# Redesigning a minibinder for 2-C-methyl-D-erythritol 2,4-cyclodiphosphate synthase

The target is 2-C-methyl-D-erythritol 2,4-cyclodiphosphate synthase from Alphaproteobacteria.

Target sequence: MDIRIGNGFDVHAFEEGNSVILGGVKIPHTFKLCGHSDADVVLHAITDAILGALAEGDIGTHFPPDDIKWKDASSDFFLKYAVKLAKNKNFQISNIDCTIICEKPKIKPYAQSIKTNIQNMMGLQDDRVSIKATTTETLGFTGREEGIAALATTILVTG

Starting binder sequence: NEEEKEEALAEAREKMEKAFKEFFEYLAKQYGGMTEEEREELEEELFEEDFEDQKKRIEKLFAQ

In silico complex, binder last:
Amino acid sequence: MDIRIGNGFDVHAFEEGNSVILGGVKIPHTFKLCGHSDADVVLHAITDAILGALAEGDIGTHFPPDDIKWKDASSDFFLKYAVKLAKNKNFQISNIDCTIICEKPKIKPYAQSIKTNIQNMMGLQDDRVSIKATTTETLGFTGREEGIAALATTILVTG
Amino acid sequence: NEEEKEEALAEAREKMEKAFKEFFEYLAKQYGGMTEEEREELEEELFEEDFEDQKKRIEKLFAQ
């Protein structure tokens, strides 16, 4: 049995807006995340975790940031690409564990919706995605409400 | 087998420790507002919780 562990993280600062998109779920807020398209820090972290487990670099390796072709691509496109790449290499995704580091908005009321949406995007069963939320207890830029970070871990298994 | 399981657990711990260290060092260095001691304490607390979850998953895979 070949087991591979991957880790990924992403960080986005806030900018003027009225909602954030996390795991494909729109959450009302007094800001949005800065970045192209939906700036979905959760999906980016998960995508990089999968690519890392496959030893395939990161999103930027496959979708260079200076390539105008990908400028407006949604974050679920990158995730689905990574899932398809894993399947083409005969890996199954055993689980996704993602921690959202966010002072505000509060994530816990949306955690189940985020989990379900990611499960649907990836074709995973209920017990294979975990979404957790924490703060840095007012420390650093996440604690100062300047942005949101996500950290993801995945286990891939052949066969 | 037990040897393969222990190797997988050791690899998972090593990779996760590196990733968590890189992540929290990145946050502290780029954005400030966190002493090295505060960073290390937060990093350790989050790591131990998340690693315990991955350990359980790996053990389950080898029990099948």

Every structure and binding outcome here is a computer prediction, and none has been measured.

## The second helix and the target's charged strand residues

Problem: Is the binder swap D53->N likely to strengthen binding?

Solution: No, it is predicted to be neutral, so the starting design remains the baseline, the best design so far. D53, on the binder's second helix, forms a salt bridge with target K132 but lies near the like charge of target D97. Uncharged N53 only grazes both, so relief from repulsion may be cancelled by the lost attraction.

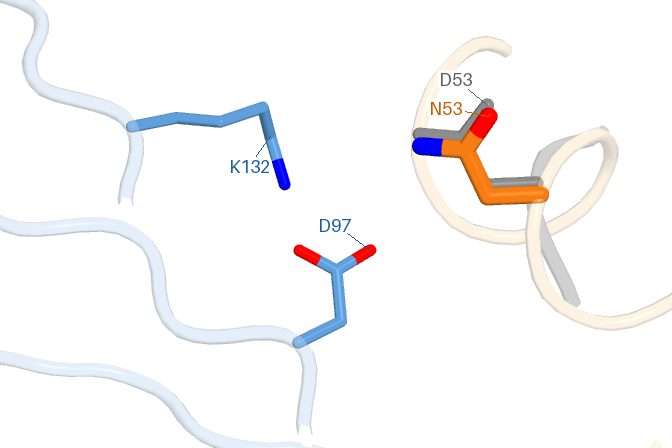
D53->N beside target D97 and K132, with the old side chain gray, the new one orange and target residues blue. Here and below, any dashes link polar atoms that lie close in one sampled model; a bond that most other predictions lack is treated as absent in the text.

Problem: Which direction does binding move with D50->T + R57->E?

Solution: Upward, in the prediction, and this mutant becomes the baseline. Binder D50 also sits near target D97, while bonding to target T99 and K132. T50 hydrogen-bonds to K132 without the negative charge. Further along the helix, E57 keeps R57's contact with target N95, loses those with target I155 and D127, and removes a positive charge beside target R128. Less repulsion is a plausible explanation, though neither swap is tested alone.

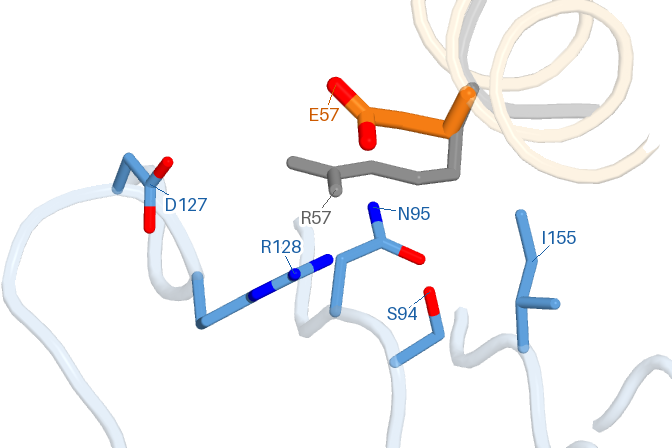
R57->E with target S94, N95, D127, R128 and I155.

Problem: If you tried D53->V, what outcome would you anticipate?

Solution: A predicted improvement, and V53 is carried forward. Valine gives up the salt bridge to target K132 and rests against target D97, while binder L46, T50 and Q54 gain packing contacts. Asparagine also removes the charge, without benefit in the earlier baseline, so valine's fit or its new neighbours probably matter too.

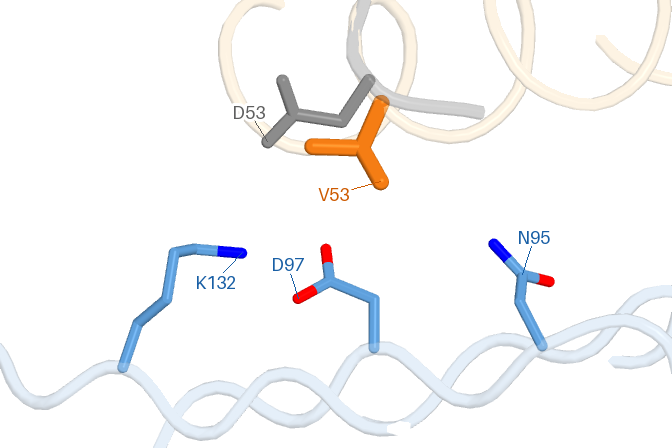
D53->V with target N95, D97 and K132.

## The first helix, the loop and accompanying positions

Problem: Assuming F23->L + L42->H were built, would it beat the baseline?

Solution: Probably not; it is predicted to fall far short. F23, on the binder's first helix, covers a hydrophobic patch of target F9, I101, A149 and L151. The smaller leucine reaches only F9 and L151. On the second helix, H42 touches target T136 as L42 does. Reduced coverage may hurt, but this pair cannot separate the swaps.

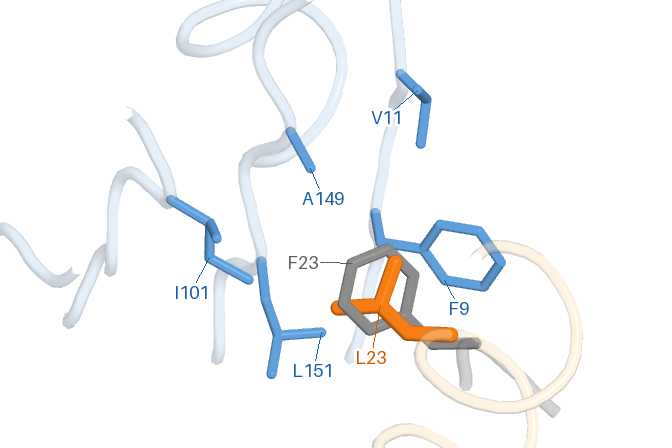
F23->L with target F9, V11, I101, A149 and L151.

Problem: How does F23->L alone look for binding?

Solution: Poor; modelled binding deteriorates sharply. L23 retains only target F9, and binder M16 and Q54 lose touch with target I5. In this baseline the swap is enough to do harm, perhaps because leucine cannot fill the ring's space with the surrounding residues as they are.

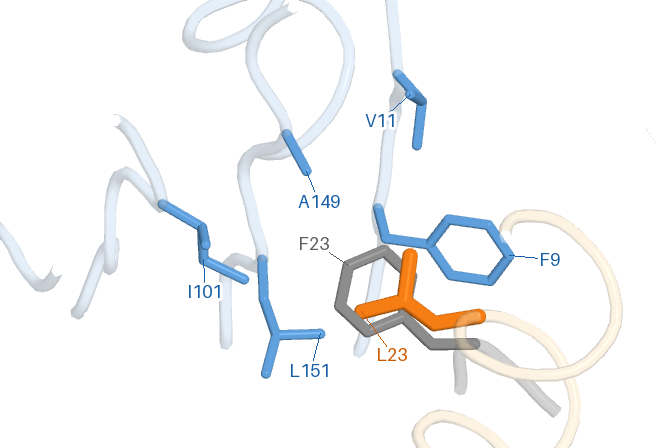
F23->L against the target patch of F9, I101, A149 and L151.

Problem: What effect does F20->V + Y31->W have on recognition of the target?

Solution: Recognition is predicted to suffer. Both swaps lie on the first helix. F20 leans on target L151, which the shorter valine scarcely reaches. W31 preserves tyrosine's contacts with target V11 and F141 and its backbone hydrogen bond to target R144. That suggests lost bulk at position 20 as a cause, without isolating it.

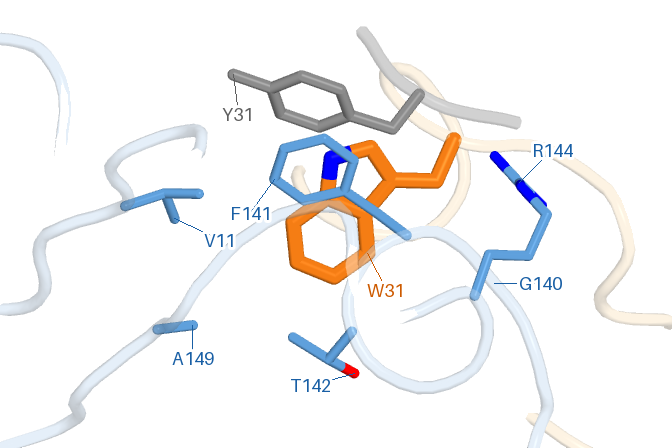
Y31->W among target V11, G140, F141 and R144.

Problem: Is M34->Y + E57->S likely to strengthen binding?

Solution: No, it is predicted to weaken it greatly. In the binder's loop, Y34 lies against target T136, L139 and G140, where methionine makes little contact. In the current baseline, however, E57 forms a salt bridge with target R128, hydrogen-bonds to target S94 and touches target N95 and I155. Serine offers only a hydrogen bond to N95, a loss that may outweigh the added loop packing.

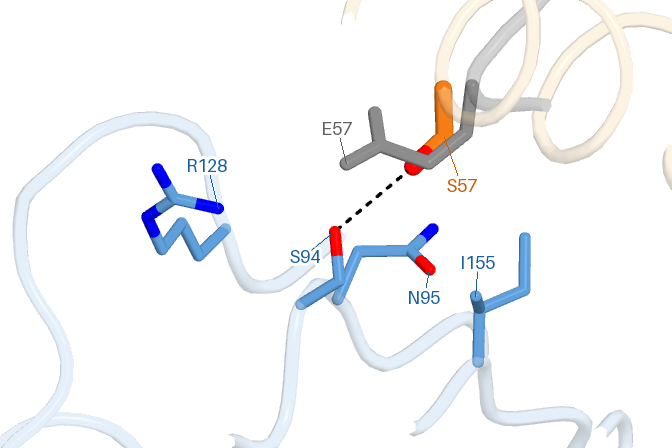
E57->S with target S94, N95, R128 and I155.

Problem: Which direction does binding move with F23->L + M34->F?

Solution: Steeply downward, as modelled. Binder F34 settles onto target T136, L139 and G140, but L23 again reaches only target F9. An aromatic ring in the loop apparently cannot make up for thinner contact at the hydrophobic patch.

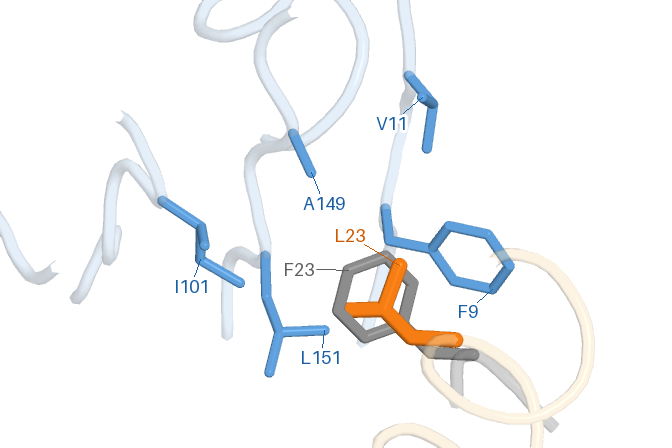
F23->L near target F9, V11, I101, A149 and L151.

Problem: If you tried K15->S, what would you anticipate?

Solution: Essentially no change in predicted binding, so K15 stays. This first-helix lysine lies against target I5, whereas serine hydrogen-bonds to target N7. Trading nonpolar contact for a polar bond seems to come out even.

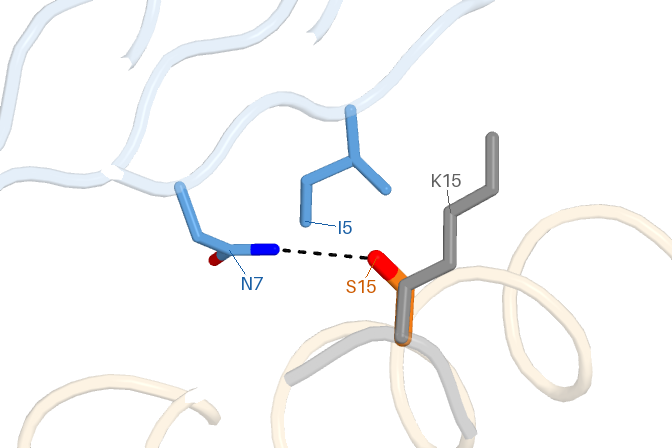
K15->S with target I5 and N7.

Problem: Assuming F23->L + E45->K were built, would it beat the baseline?

Solution: Probably not; it is expected to fall short. L23 holds target F9 and L151 but lets go of I101 and A149. On the second helix, K45 adds a hydrogen bond to target T134 where glutamate has no lasting partner. The decline is milder than with F23->L alone, so that bond may partly compensate.

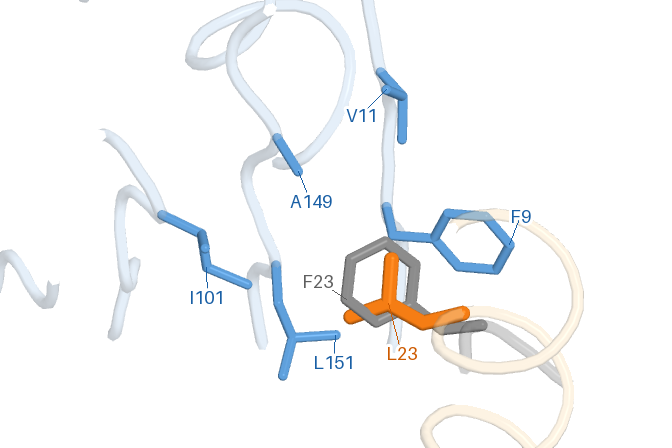
F23->L facing target F9, I101, A149 and L151.

Problem: How does M16->I + F23->L look for binding?

Solution: Promising: predicted binding improves, and both swaps enter the baseline. On the first helix, M16 touches target I5, while I16 only brushes target N7 and T153. L23 contacts target F9 and L151. Binder F24 now reaches target I101, and the backbones of binder K15 and G32 hydrogen-bond to target N7 and R144, respectively.

Since F23->L alone is strongly unfavorable, I16 makes the difference in this pairing, although its own contacts do not explain why. It may let the helix seat differently, so that L23 and F24 share the patch.

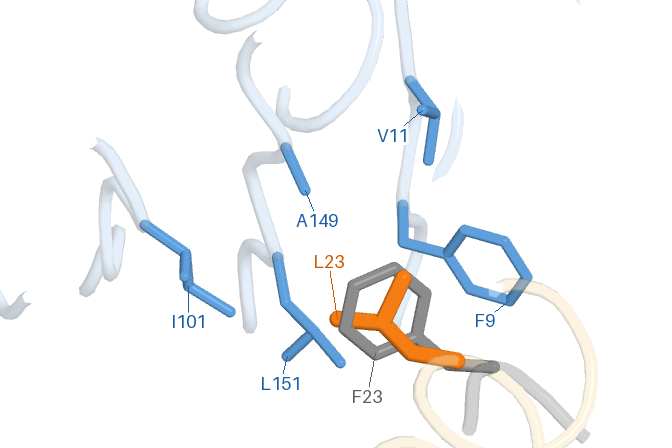
F23->L alongside target F9, V11, I101, A149 and L151.

## The edges of the interface

Problem: What does L42->G + F62->L do to recognition of the target?

Solution: Recognition suffers in the prediction. Glycine removes binder L42's contact with target T136 and may also loosen the second helix through its flexibility. At the binder's C-terminus, L62 keeps target I3 but loses target M1. Either reduction in hydrophobic bulk could be responsible.

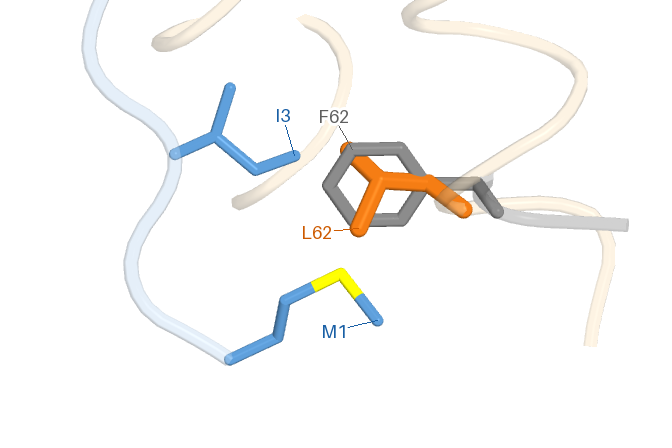
F62->L with target M1 and I3.

Problem: Is Y26->W + E49->W likely to strengthen binding?

Solution: No, the prediction is neutral, and the baseline stands. On the first helix, W26 keeps tyrosine's contact with target V11 but loses target F9. On the second, W49 lies along target K132, which glutamate hardly reaches. The larger rings seem to redistribute contact without improving the fit.

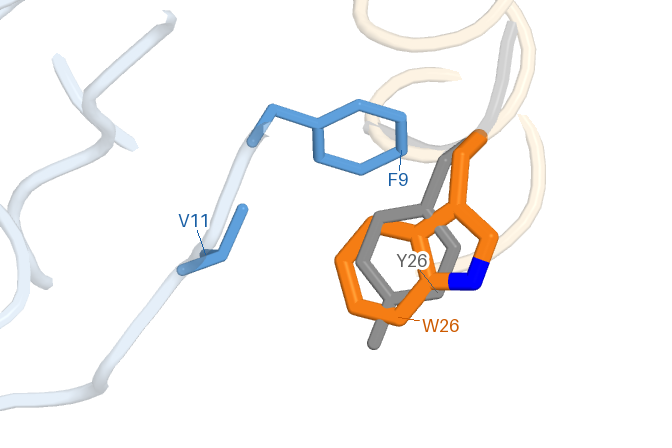
Y26->W with target F9 and V11.

Problem: Which direction does binding move with E41->R?

Solution: Nowhere; computed binding stays about flat, and E41 is kept. This second-helix glutamate has no regular partner, whereas arginine forms a salt bridge with target E137. Binder E45 also ends up near E137, so repulsion may offset the gain.

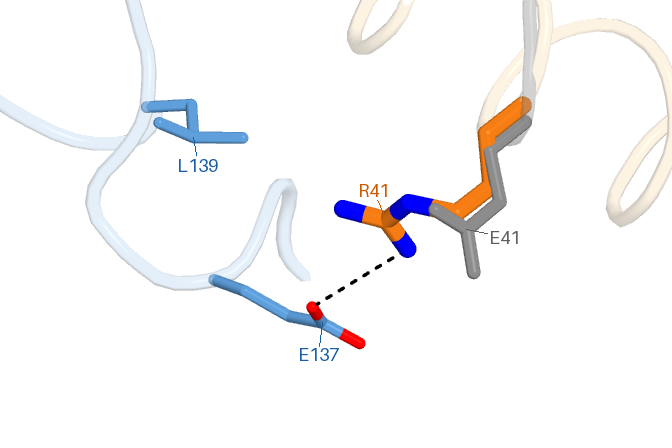
E41->R with target E137 and L139.

## The first helix along the target's strands

Problem: If you tried K15->L + E22->D, what outcome would you anticipate?

Solution: Essentially no predicted change, and neither swap is kept. L15 preserves contact with target I5 but lacks K15's hydrogen bonds to target I5 and N7. Either acid at binder position 22 merely skims target F9. New packing by binder A19 and F20 may balance the missing bonds.

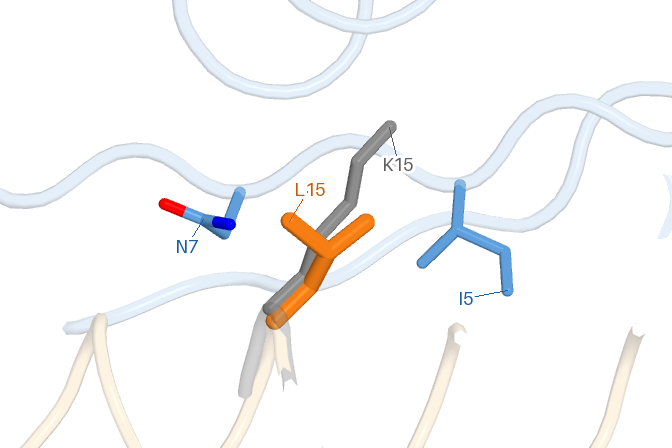
K15->L with target I5 and N7.

Problem: Assuming F20->L + L23->F were built, would it beat the baseline?

Solution: Probably not; predicted binding declines. L20 still touches target L151, and the restored F23 meets target F9, I101 and A149. Yet binder F24 loses target I101, and binder Y31 and G32 lose their backbone bonds to target R144. The ring may disturb the arrangement reached with I16, though the smaller residue at position 20 could also contribute.

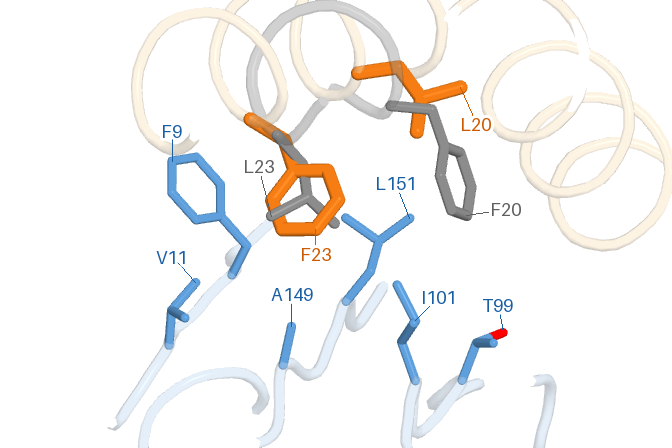
F20->L + L23->F with target F9, T99, I101, A149 and L151.

Problem: How does F20->W + E38->I affect recognition of the target?

Solution: Predicted recognition looks essentially the same, so the baseline is unchanged. W20 extends from target L151 to target T99 and I101, and I38, on the second helix, touches target L139 as glutamate does. Binder T50 loses its hydrogen bond to target K132, possibly cancelling the wider packing.

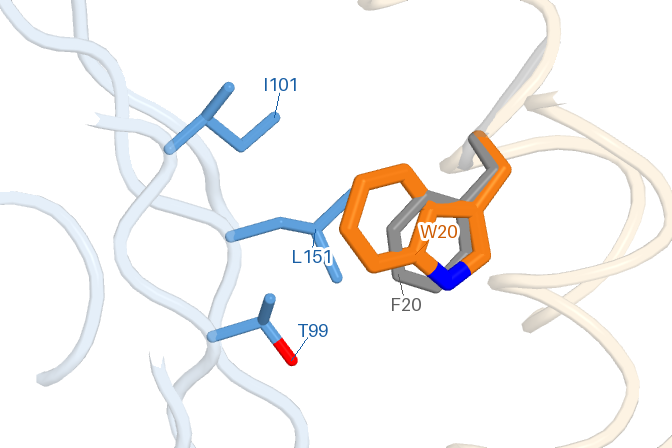
F20->W with target T99, I101 and L151.

## The whole interface

The best design carries M16->I + F23->L + D50->T + D53->V + R57->E and is predicted to bind far better than the start, with a confidently modelled interface.

Final sequence: NEEEKEEALAEAREKIEKAFKELFEYLAKQYGGMTEEEREELEEELFEETFEVQKKEIEKLFAQ

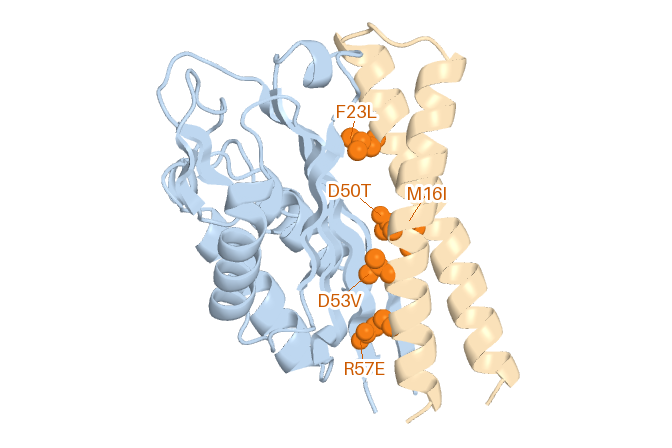
The final complex, with the target pale blue, the binder pale orange and side chains that differ from the start as orange spheres.

The predictions favor a hydrophobic first helix, with binder F20, L23, F24, Y26 and L27 covering target F9, V11, I101 and L151. Position 20 appears to prefer a large aromatic side chain. Position 23 depends on context: phenylalanine is favored alongside M16, while leucine succeeds only with I16 among the mutants tried. Binder positions 31 to 33 add backbone hydrogen bonds to target R144 and G140.

On the second helix, the predictions favor uncharged T50 and V53 near target D97, and acidic E57 beside target R128. Binder Q54 hydrogen-bonds to target N95 and T153, while L42, I58, L61 and F62 supply nonpolar contact.

The modelled results argue against placing like charges across the interface, and against shrinking binder positions 20, 42, 57 or 62, although each of those reductions is seen only in a pair. Binder position 15 is tolerant, and extra bulk or a new salt bridge at the edges brings no predicted gain.